# Fitting a nanobody to a PTS nitrogen regulatory IIA protein

The surface this nanobody covers combines a loop, neighbouring helices and parts of the strands, offering both hydrophobic side chains and polar groups. It belongs to the nitrogen regulatory IIA component of a Bacillaceae phosphotransferase system (PTS). All structures and binding outcomes here are computed by a model, not measured.

Target sequence: MQDDSFYQIYSNAALSTKNEVYVFLSNVARLEDPLQKEAVVKQLIQREGQGSMLIAEHVVLPHIESNKVGKSQIILIRLLHSIESWDAETKDIRLIIGVLLKENEDVQIKQKIASFMRALADEEYVDRLLTIEEEADFYKQIKR

Starting nanobody: EVQLVESGGGLVQAGGSLRLSCVASGIDNGLLLMAWYRQPPGNERDWVATILGDRTLYADSVKGRFTVSRDNAKNTLYLQMNSLEPEDTATYYCWDVWRNIWGQGTLVTVSS

Structure prediction before any mutation:
């Protein structure tokens, strides 16, 4: 395996619906088979069908664990314009944090993801992610 | 294996209070991303509240009346329900959102 970034970071993304977000995630994800992007979209939809992906105001965390994921990664998307209606109860979404986990992942990788998740509990950190204007500064907040 | 067990449900008069508990077993890192859902009789599960760390989110129908908290030393999530209304009657479930694990539920009945 080549050295792939654990984080993929997209600022000012022009995505207008939940479906567009899930298609985008499948397109940029490191999959075992690049031809299985539709299957990954279906997995994301199925996972969300079990319950809300909202983790903070304006922030959703679509996540799956799948044998179609070739490398575990966190994909952050800050939207250029909010998605006004993600679903019936989830409005005004501005930041998507996609977490794609490889099946049987190494415990150290799982711990790295858990540490990132704990950072999201910090309200000031999430507010910075939502409000930083410069792309380079946004990137630094993730990589820190 | 992680298991979630809810308790604290029961019969209560309108205007009353209950505190629900959700105890997790098989976890050694505490509870980070958790939610409460409820299923009224004959209906689908409805979202009640979510907690990530100490950050909480509530459905509009319960804001100001319900409070989520947790005790990481006991691996326990709580739902404090005040000013209960008959429309709050439901089976209440806790959900470990990250691990995608549900409890078996605890029944709350609010009489008028």
């Amino acid at each position: 395996m080549q050295d792939d970034s654990f984080y993929q970071i997209y600022s000012n993304a022009a995505l207008s619906t939940k479906n567009e977000v899930y298609v985008f995630l499948s397109n940029v994800a490191r999959l075992e088979d690049p031809l299985q992007k539709e299957a990954v979209v279906k997995q994301l939809i199925q996972r969300e069908g079990q319950g809300s992906m909202l983790i903070a105001e304006h922030v959703v965390l679509p996540h799956i664990e799948s044998n179609k994921v070739g490398k575990s990664q966190i994909i952050l998307i800050r939207l250029l314009h909010s998605i006004e209606s993600w679903d019936a109860e989830t409005k005004d979404i501005r930041l998507i944090i996609g977490v794609l986990l490889k099946e049987n992942e190494d415990v150290q990788i799982k711990q790295k993801i858990a540490s990132f998740m704990r950072a999201l509990a910090d309200e000031e950190y999430v507010d910075r992610l939502l409000t930083i204007e410069e792309e380079a500064d946004f990137y630094k907040q993730i990589k820190r | 294996e992680v298991q979630l067990v809810e308790s604290g449900g029961g019969l209560v008069q309108a205007g009353g209070s209950l505190r629900l508990s959700c105890v997790a077993s098989g976890i050694d890192n505490g509870l980070l991303l958790m939610a409460w859902y409820r299923q009224p009789p004959g209906n689908e599960r409805d979202w009640v509240a979510t907690i990530l760390g100490d950050r909480t989110l509530y459905a509009d129908s319960v804001k100001g009346r319900f409070t989520v908290s947790r005790d990481n030393a006991k691996n326990t999530l709580y739902l404090q329900m005040n000013s209960l209304e008959p429309e709050d009657t439901a089976t209440y479930y806790c959900w470990d959102v990250w691990r995608n694990i549900w409890g078996q539920g605890t029944l709350v009945t609010v009489s008028s």

Residues are numbered sequentially along each chain, not by an antibody scheme. Each round makes substitutions in the template, the best nanobody so far, and is compared with it. Residues belong to the binder unless assigned to the target.

## 1. L57→F

What happens when L57→F puts an aromatic ring in CDR2?

Result: Predicted affinity decreases sharply, and the template stays. L57 rests against target loop residues L54, I55 and A56, whereas the variant cannot be placed reliably. The rigid ring probably fits this loop poorly.

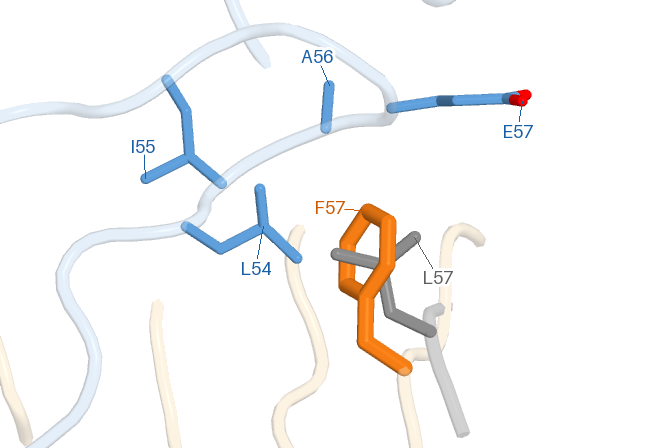
L57→F beside target L54, I55 and A56, with the old side chain gray, the new one orange and target residues blue. Dashes in these pictures mark polar contacts in a single prediction; the text counts only contacts that most of the models share.

## 2. L52→M, R55→N, L57→R, V97→N

How do these CDR2 and CDR3 substitutions fare together?

Result: The variant scores far below the template and is dropped. In the template, L52 meets target I55, L120 and A121, R55 and L57 touch the target loop, and V97's backbone hydrogen-bonds to target R47 and H63. The variant has no dependable pose, and no single substitution can be blamed.

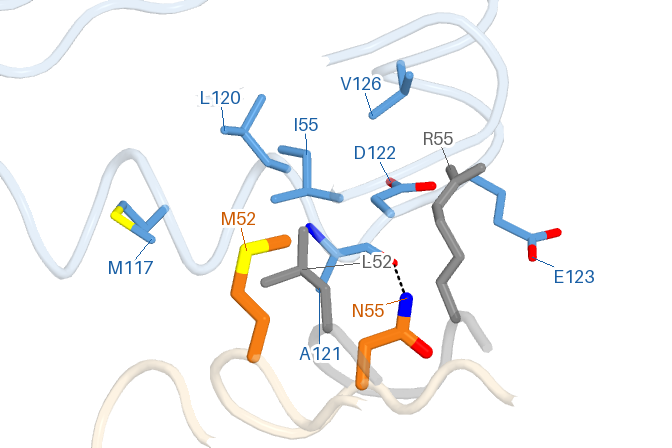
L52→M and R55→N near target I55, L120, A121 and E123.

## 3. L52→V

Does a shorter hydrophobic side chain matter at this CDR2 position?

Result: Predicted affinity is essentially unchanged, and L52 stays. Valine keeps leucine's contacts with target I55 and A121 but loses target L120, suggesting that this contact contributes little here.

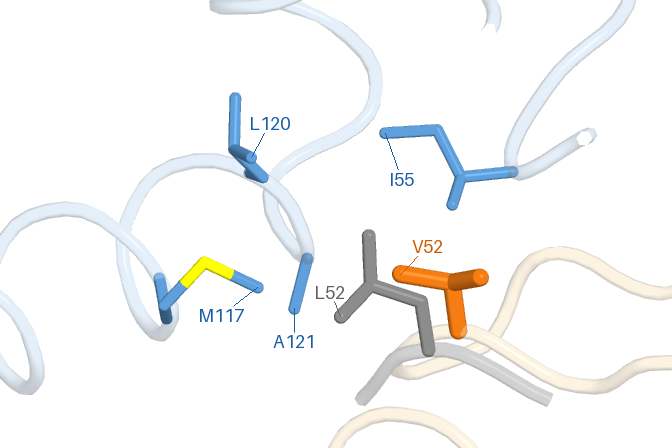
L52→V near target I55, M117, L120 and A121.

## 4. V97→Q

What does a longer, polar side chain do in CDR3?

Result: V97→Q scores about level with the template and is not kept. The backbone hydrogen bonds to target R47 and H63 persist, while glutamine also bonds to the target's S52 backbone and leans on its H63. Contacts lost by binder L32, R55 and W98 may offset these gains.

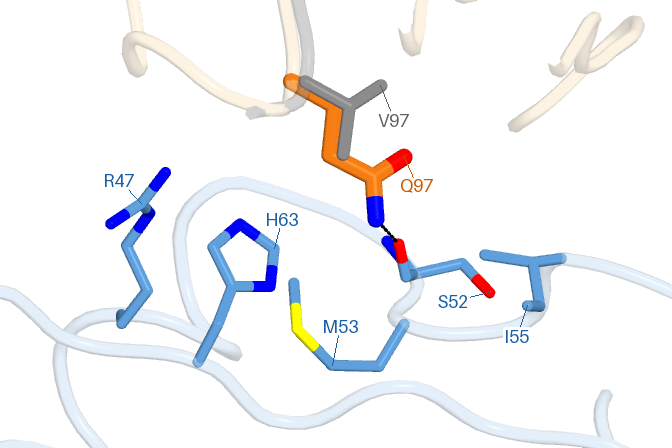
V97→Q near target R47, S52 and H63.

## 5. T50→L, G53→R, W95→Y, W98→M

What follows from enlarging two CDR2 residues while replacing two CDR3 tryptophans?

Result: By the model, this variant is far less likely to bind, so it is discarded. T50 and G53 only graze the target, but W95 covers target Q50 and G51, and W98 nestles among target L61, H63, V99 and I113. Losing those broad rings may be costly, though the variant's uncertain placement and combined changes leave the cause open.

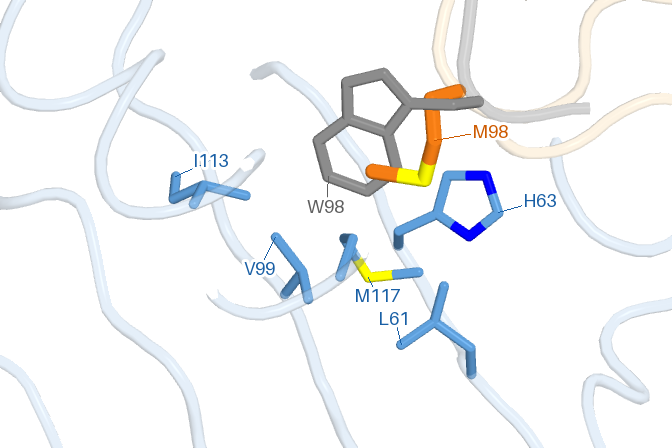
W98→M near target L61, H63, V99 and I113.

## 6. L33→V, T50→R, L52→Y, L57→M

How does a smaller CDR1 residue combine with a remodelled CDR2?

Result: The combination is predicted to boost binding and becomes the template. Where T50 hardly reaches target L54, R50 lies against target S52 and L54 and hydrogen-bonds to their backbones. Y52 retains leucine's partners and adds packing and a hydrogen bond at target M117, the latter to its backbone. V33 still touches target I55, while M57 lets go of it but keeps target L54 and A56.

Elsewhere, N29 reaches target A114, W98's backbone bonds to target H63, and R55 loses its bond to target E123. The added hydrogen bonds plausibly help, but this round cannot apportion credit.

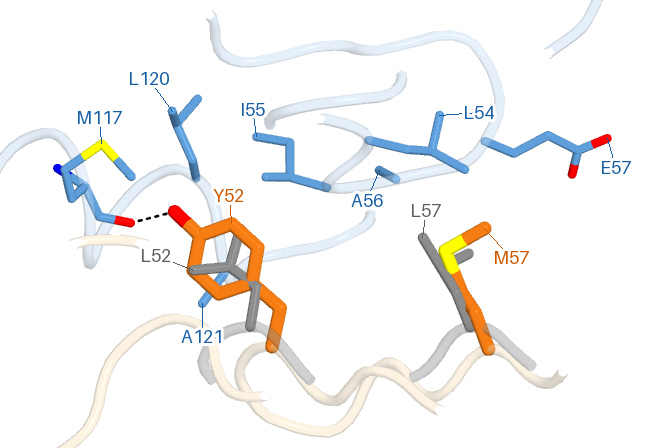
L52→Y and L57→M near target L54, I55, A56 and M117.

## 7. M57→L

What if position 57 alone returns to leucine?

Result: Predicted affinity decreases, so M57 stays. Methionine touches target L54 and A56, whereas leucine here meets only the former. The flexible, unbranched chain may follow the loop more closely.

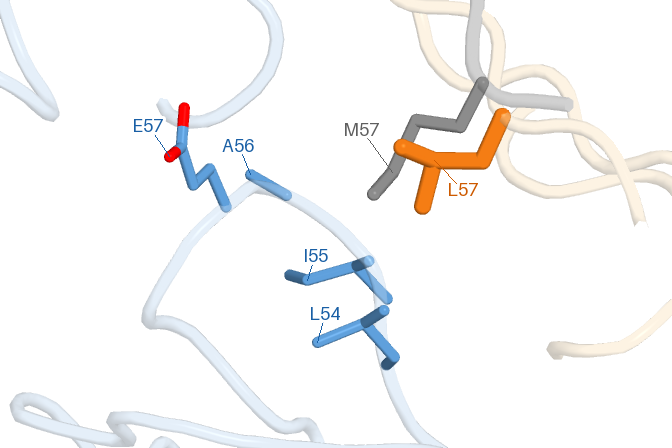
M57→L near target L54, I55, A56 and E57.

## 8. G30→I

What is the effect of giving this CDR1 glycine a branched side chain?

Result: G30→I is predicted to diminish binding greatly and is rejected. G30 has no consistent target contact and the variant has no reliable pose, so contacts do not explain this. Glycine may permit a loop shape that isoleucine cannot adopt.

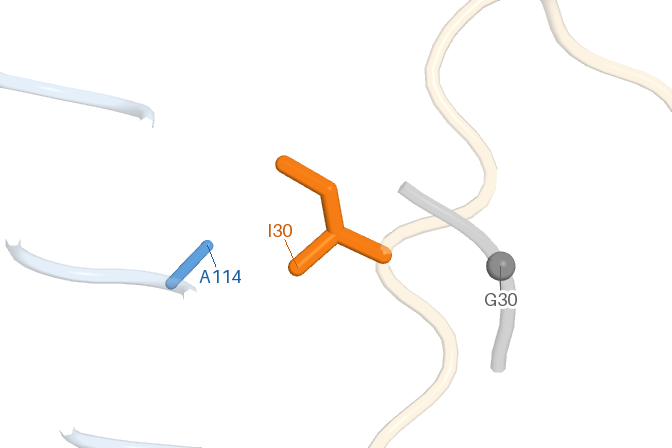
G30→I, laid onto the earlier design's pose, near target A114.

## 9. N100→Q

Does lengthening this CDR3 amide by one carbon matter?

Result: The variant scores far below the template, which keeps N100. Asparagine rests on target R47 and hydrogen-bonds to target Q50. Glutamine bonds to target R47 instead and touches target H63, while N29 loses target A114. The shorter amide may be better positioned, but these shifts do not clearly explain so large a drop.

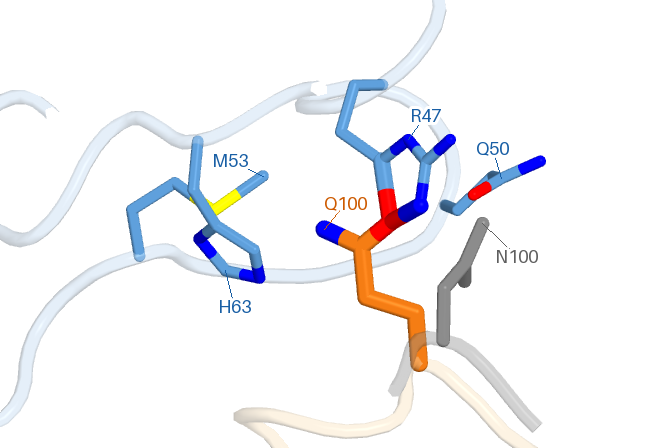
N100→Q near target R47, Q50 and H63.

## 10. R50→T, Y52→L

What happens when these two CDR2 positions regain their starting residues?

Result: The design is less likely to bind, by the model, and the template stands. The hydrogen bonds from these positions to the backbones of target S52, L54 and M117 disappear. New contacts from R55 to target V126 and from M57 to target I55 apparently fail to compensate. This supports R50 and Y52 as a pair without separating them.

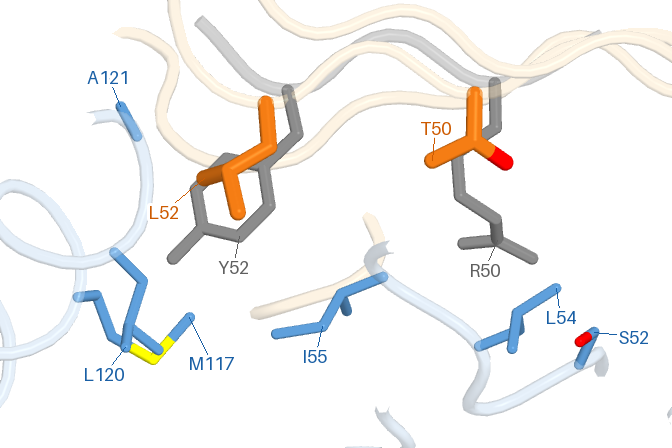
R50→T and Y52→L near target S52, L54, I55 and M117.

## 11. N29→A, L32→M, R55→L, W98→S

How do substitutions spread across all three CDRs fare?

Result: Predicted affinity decreases steeply, and none is kept. In the template, N29, L32 and R55 touch target A114, R118 and A56 respectively, while W98 fills a largely hydrophobic site around target H63. Serine seems unlikely to fill that space, but it is not tested alone, and the variant yields no trustworthy complex.

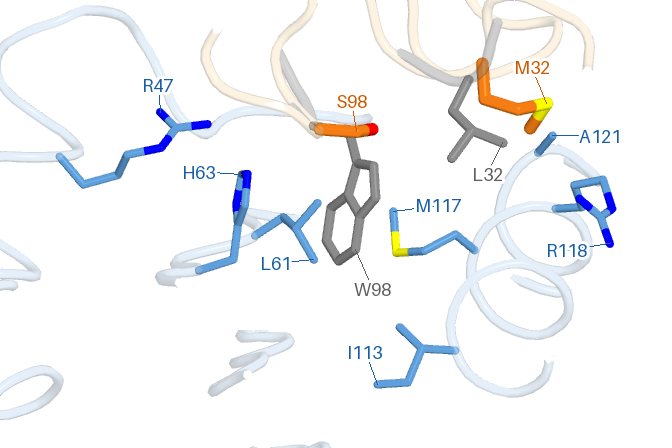
W98→S and L32→M, laid onto the earlier design's pose, near target H63, I113, M117 and R118.

## 12. N29→I, R55→L, M57→S, N100→S

What comes of introducing two hydrophobic residues and two serines?

Result: This set is predicted to diminish binding severely and is dropped. Besides altering the partners of target A114 and A56, it shortens M57 beside the target loop and N100 beside target R47 and Q50. The serines may not reach far enough, although without a credible pose or separate tests this remains a guess.

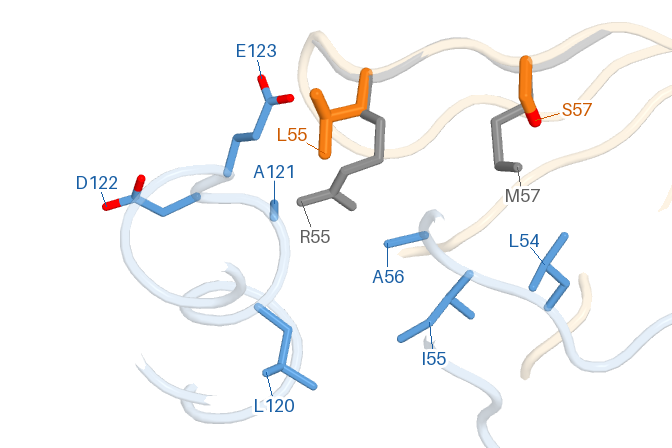
R55→L and M57→S, laid onto the earlier design's pose, near target L54, I55 and A56.

## 13. V33→W, M57→L

What does a large CDR1 ring do alongside leucine at position 57?

Result: The pair scores far above the template and is carried forward. V33 touches only target I55, whereas W33 spreads across target M53, I55, L61, H63 and M117. L57 keeps target L54 but loses target A56. R50 gains a hydrogen bond to target S52 while releasing target L54, and N29 leaves target A114.

This variant differs from that of round 7 only by W33, so tryptophan earns the credit. It probably buries a mostly hydrophobic patch that valine and the original leucine cannot span.

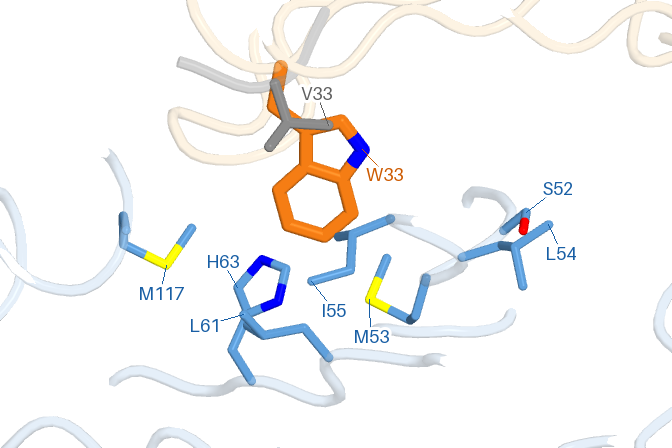
V33→W near target M53, I55, L61, H63 and M117.

## 14. R50→N

How does a short, neutral amide compare with arginine in CDR2?

Result: Predicted affinity increases, and N50 enters the template. R50 touches and hydrogen-bonds to target S52 and forms a salt bridge with target E89. Asparagine gives up the salt bridge but bonds to both target S52 and the target's L54 backbone. Framework W47 now meets target E89, and L57 regains target A56. A compact polar group may let the loop sit more snugly.

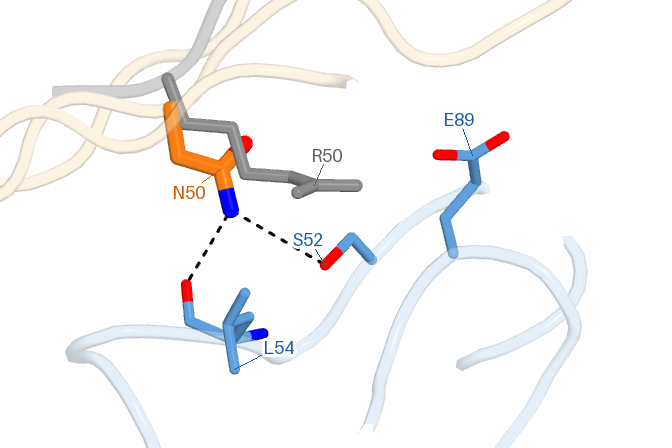
R50→N near target S52, L54 and E89.

## 15. Y52→L

What happens when position 52 alone returns to leucine?

Result: By the model, the variant is much less likely to bind, so Y52 stays. Leucine retains target I55, L120 and A121 but loses the packing and backbone hydrogen bond at target M117. Although R55 gains target A121, it loses its bond to target I55, as N50 does to target S52, and W47 leaves target E89. With leucine and valine roughly equivalent in round 3, tyrosine's advantage probably lies in its reach and hydroxyl group.

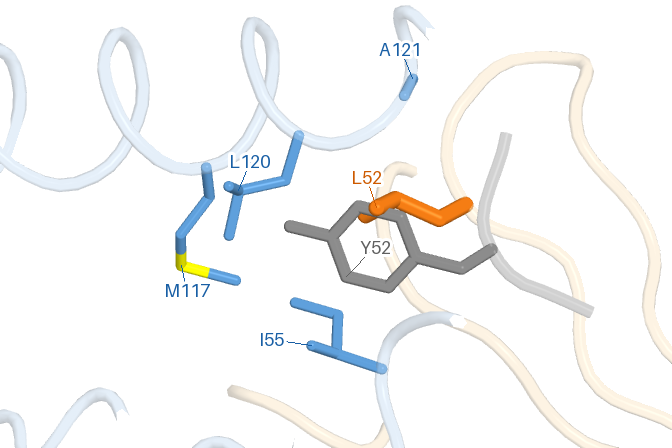
Y52→L near target I55, M117, L120 and A121.

## What this target wants from a binder

The best design comes from round 14 and carries L33→W, T50→N and L52→Y relative to the start. It scores far above the starting nanobody, with a confidently predicted interface.

Final nanobody: EVQLVESGGGLVQAGGSLRLSCVASGIDNGLLWMAWYRQPPGNERDWVANIYGDRTLYADSVKGRFTVSRDNAKNTLYLQMNSLEPEDTATYYCWDVWRNIWGQGTLVTVSS

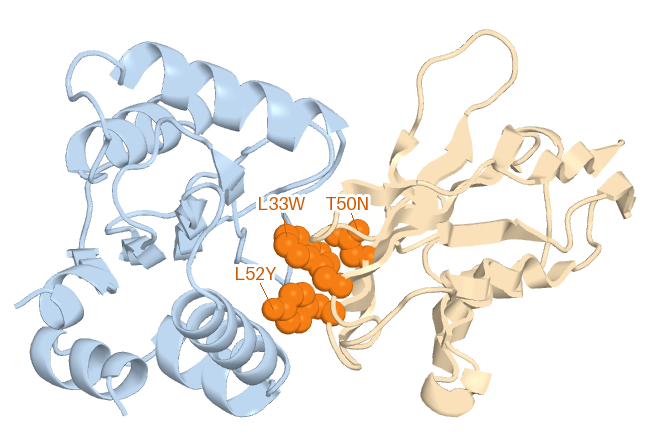
The final complex, with the target pale blue, the binder pale orange and side chains that differ from the start as orange spheres.

The predictions favor large aromatic residues around target I55 and M117: tryptophan at binder position 33 for broad packing, and tyrosine at 52 for packing plus a hydrogen bond to the target backbone. W95 and W98 extend the covered surface, though neither is tested alone.

Along the target loop, they favor hydrogen-bonding partners, with compact N50 engaging target S52 and L54 and framework Y37 bonding to the target's S52 backbone. Binder position 57 suits a non-aromatic hydrophobic chain. Leucine serves in the final design, while methionine scores above it beside V33 and is untested with W33.

The predictions argue against phenylalanine at 57, isoleucine in place of G30, glutamine in place of N100 and a return to leucine at 52. They also counsel caution at W98, since both combinations that replace it score far below their templates.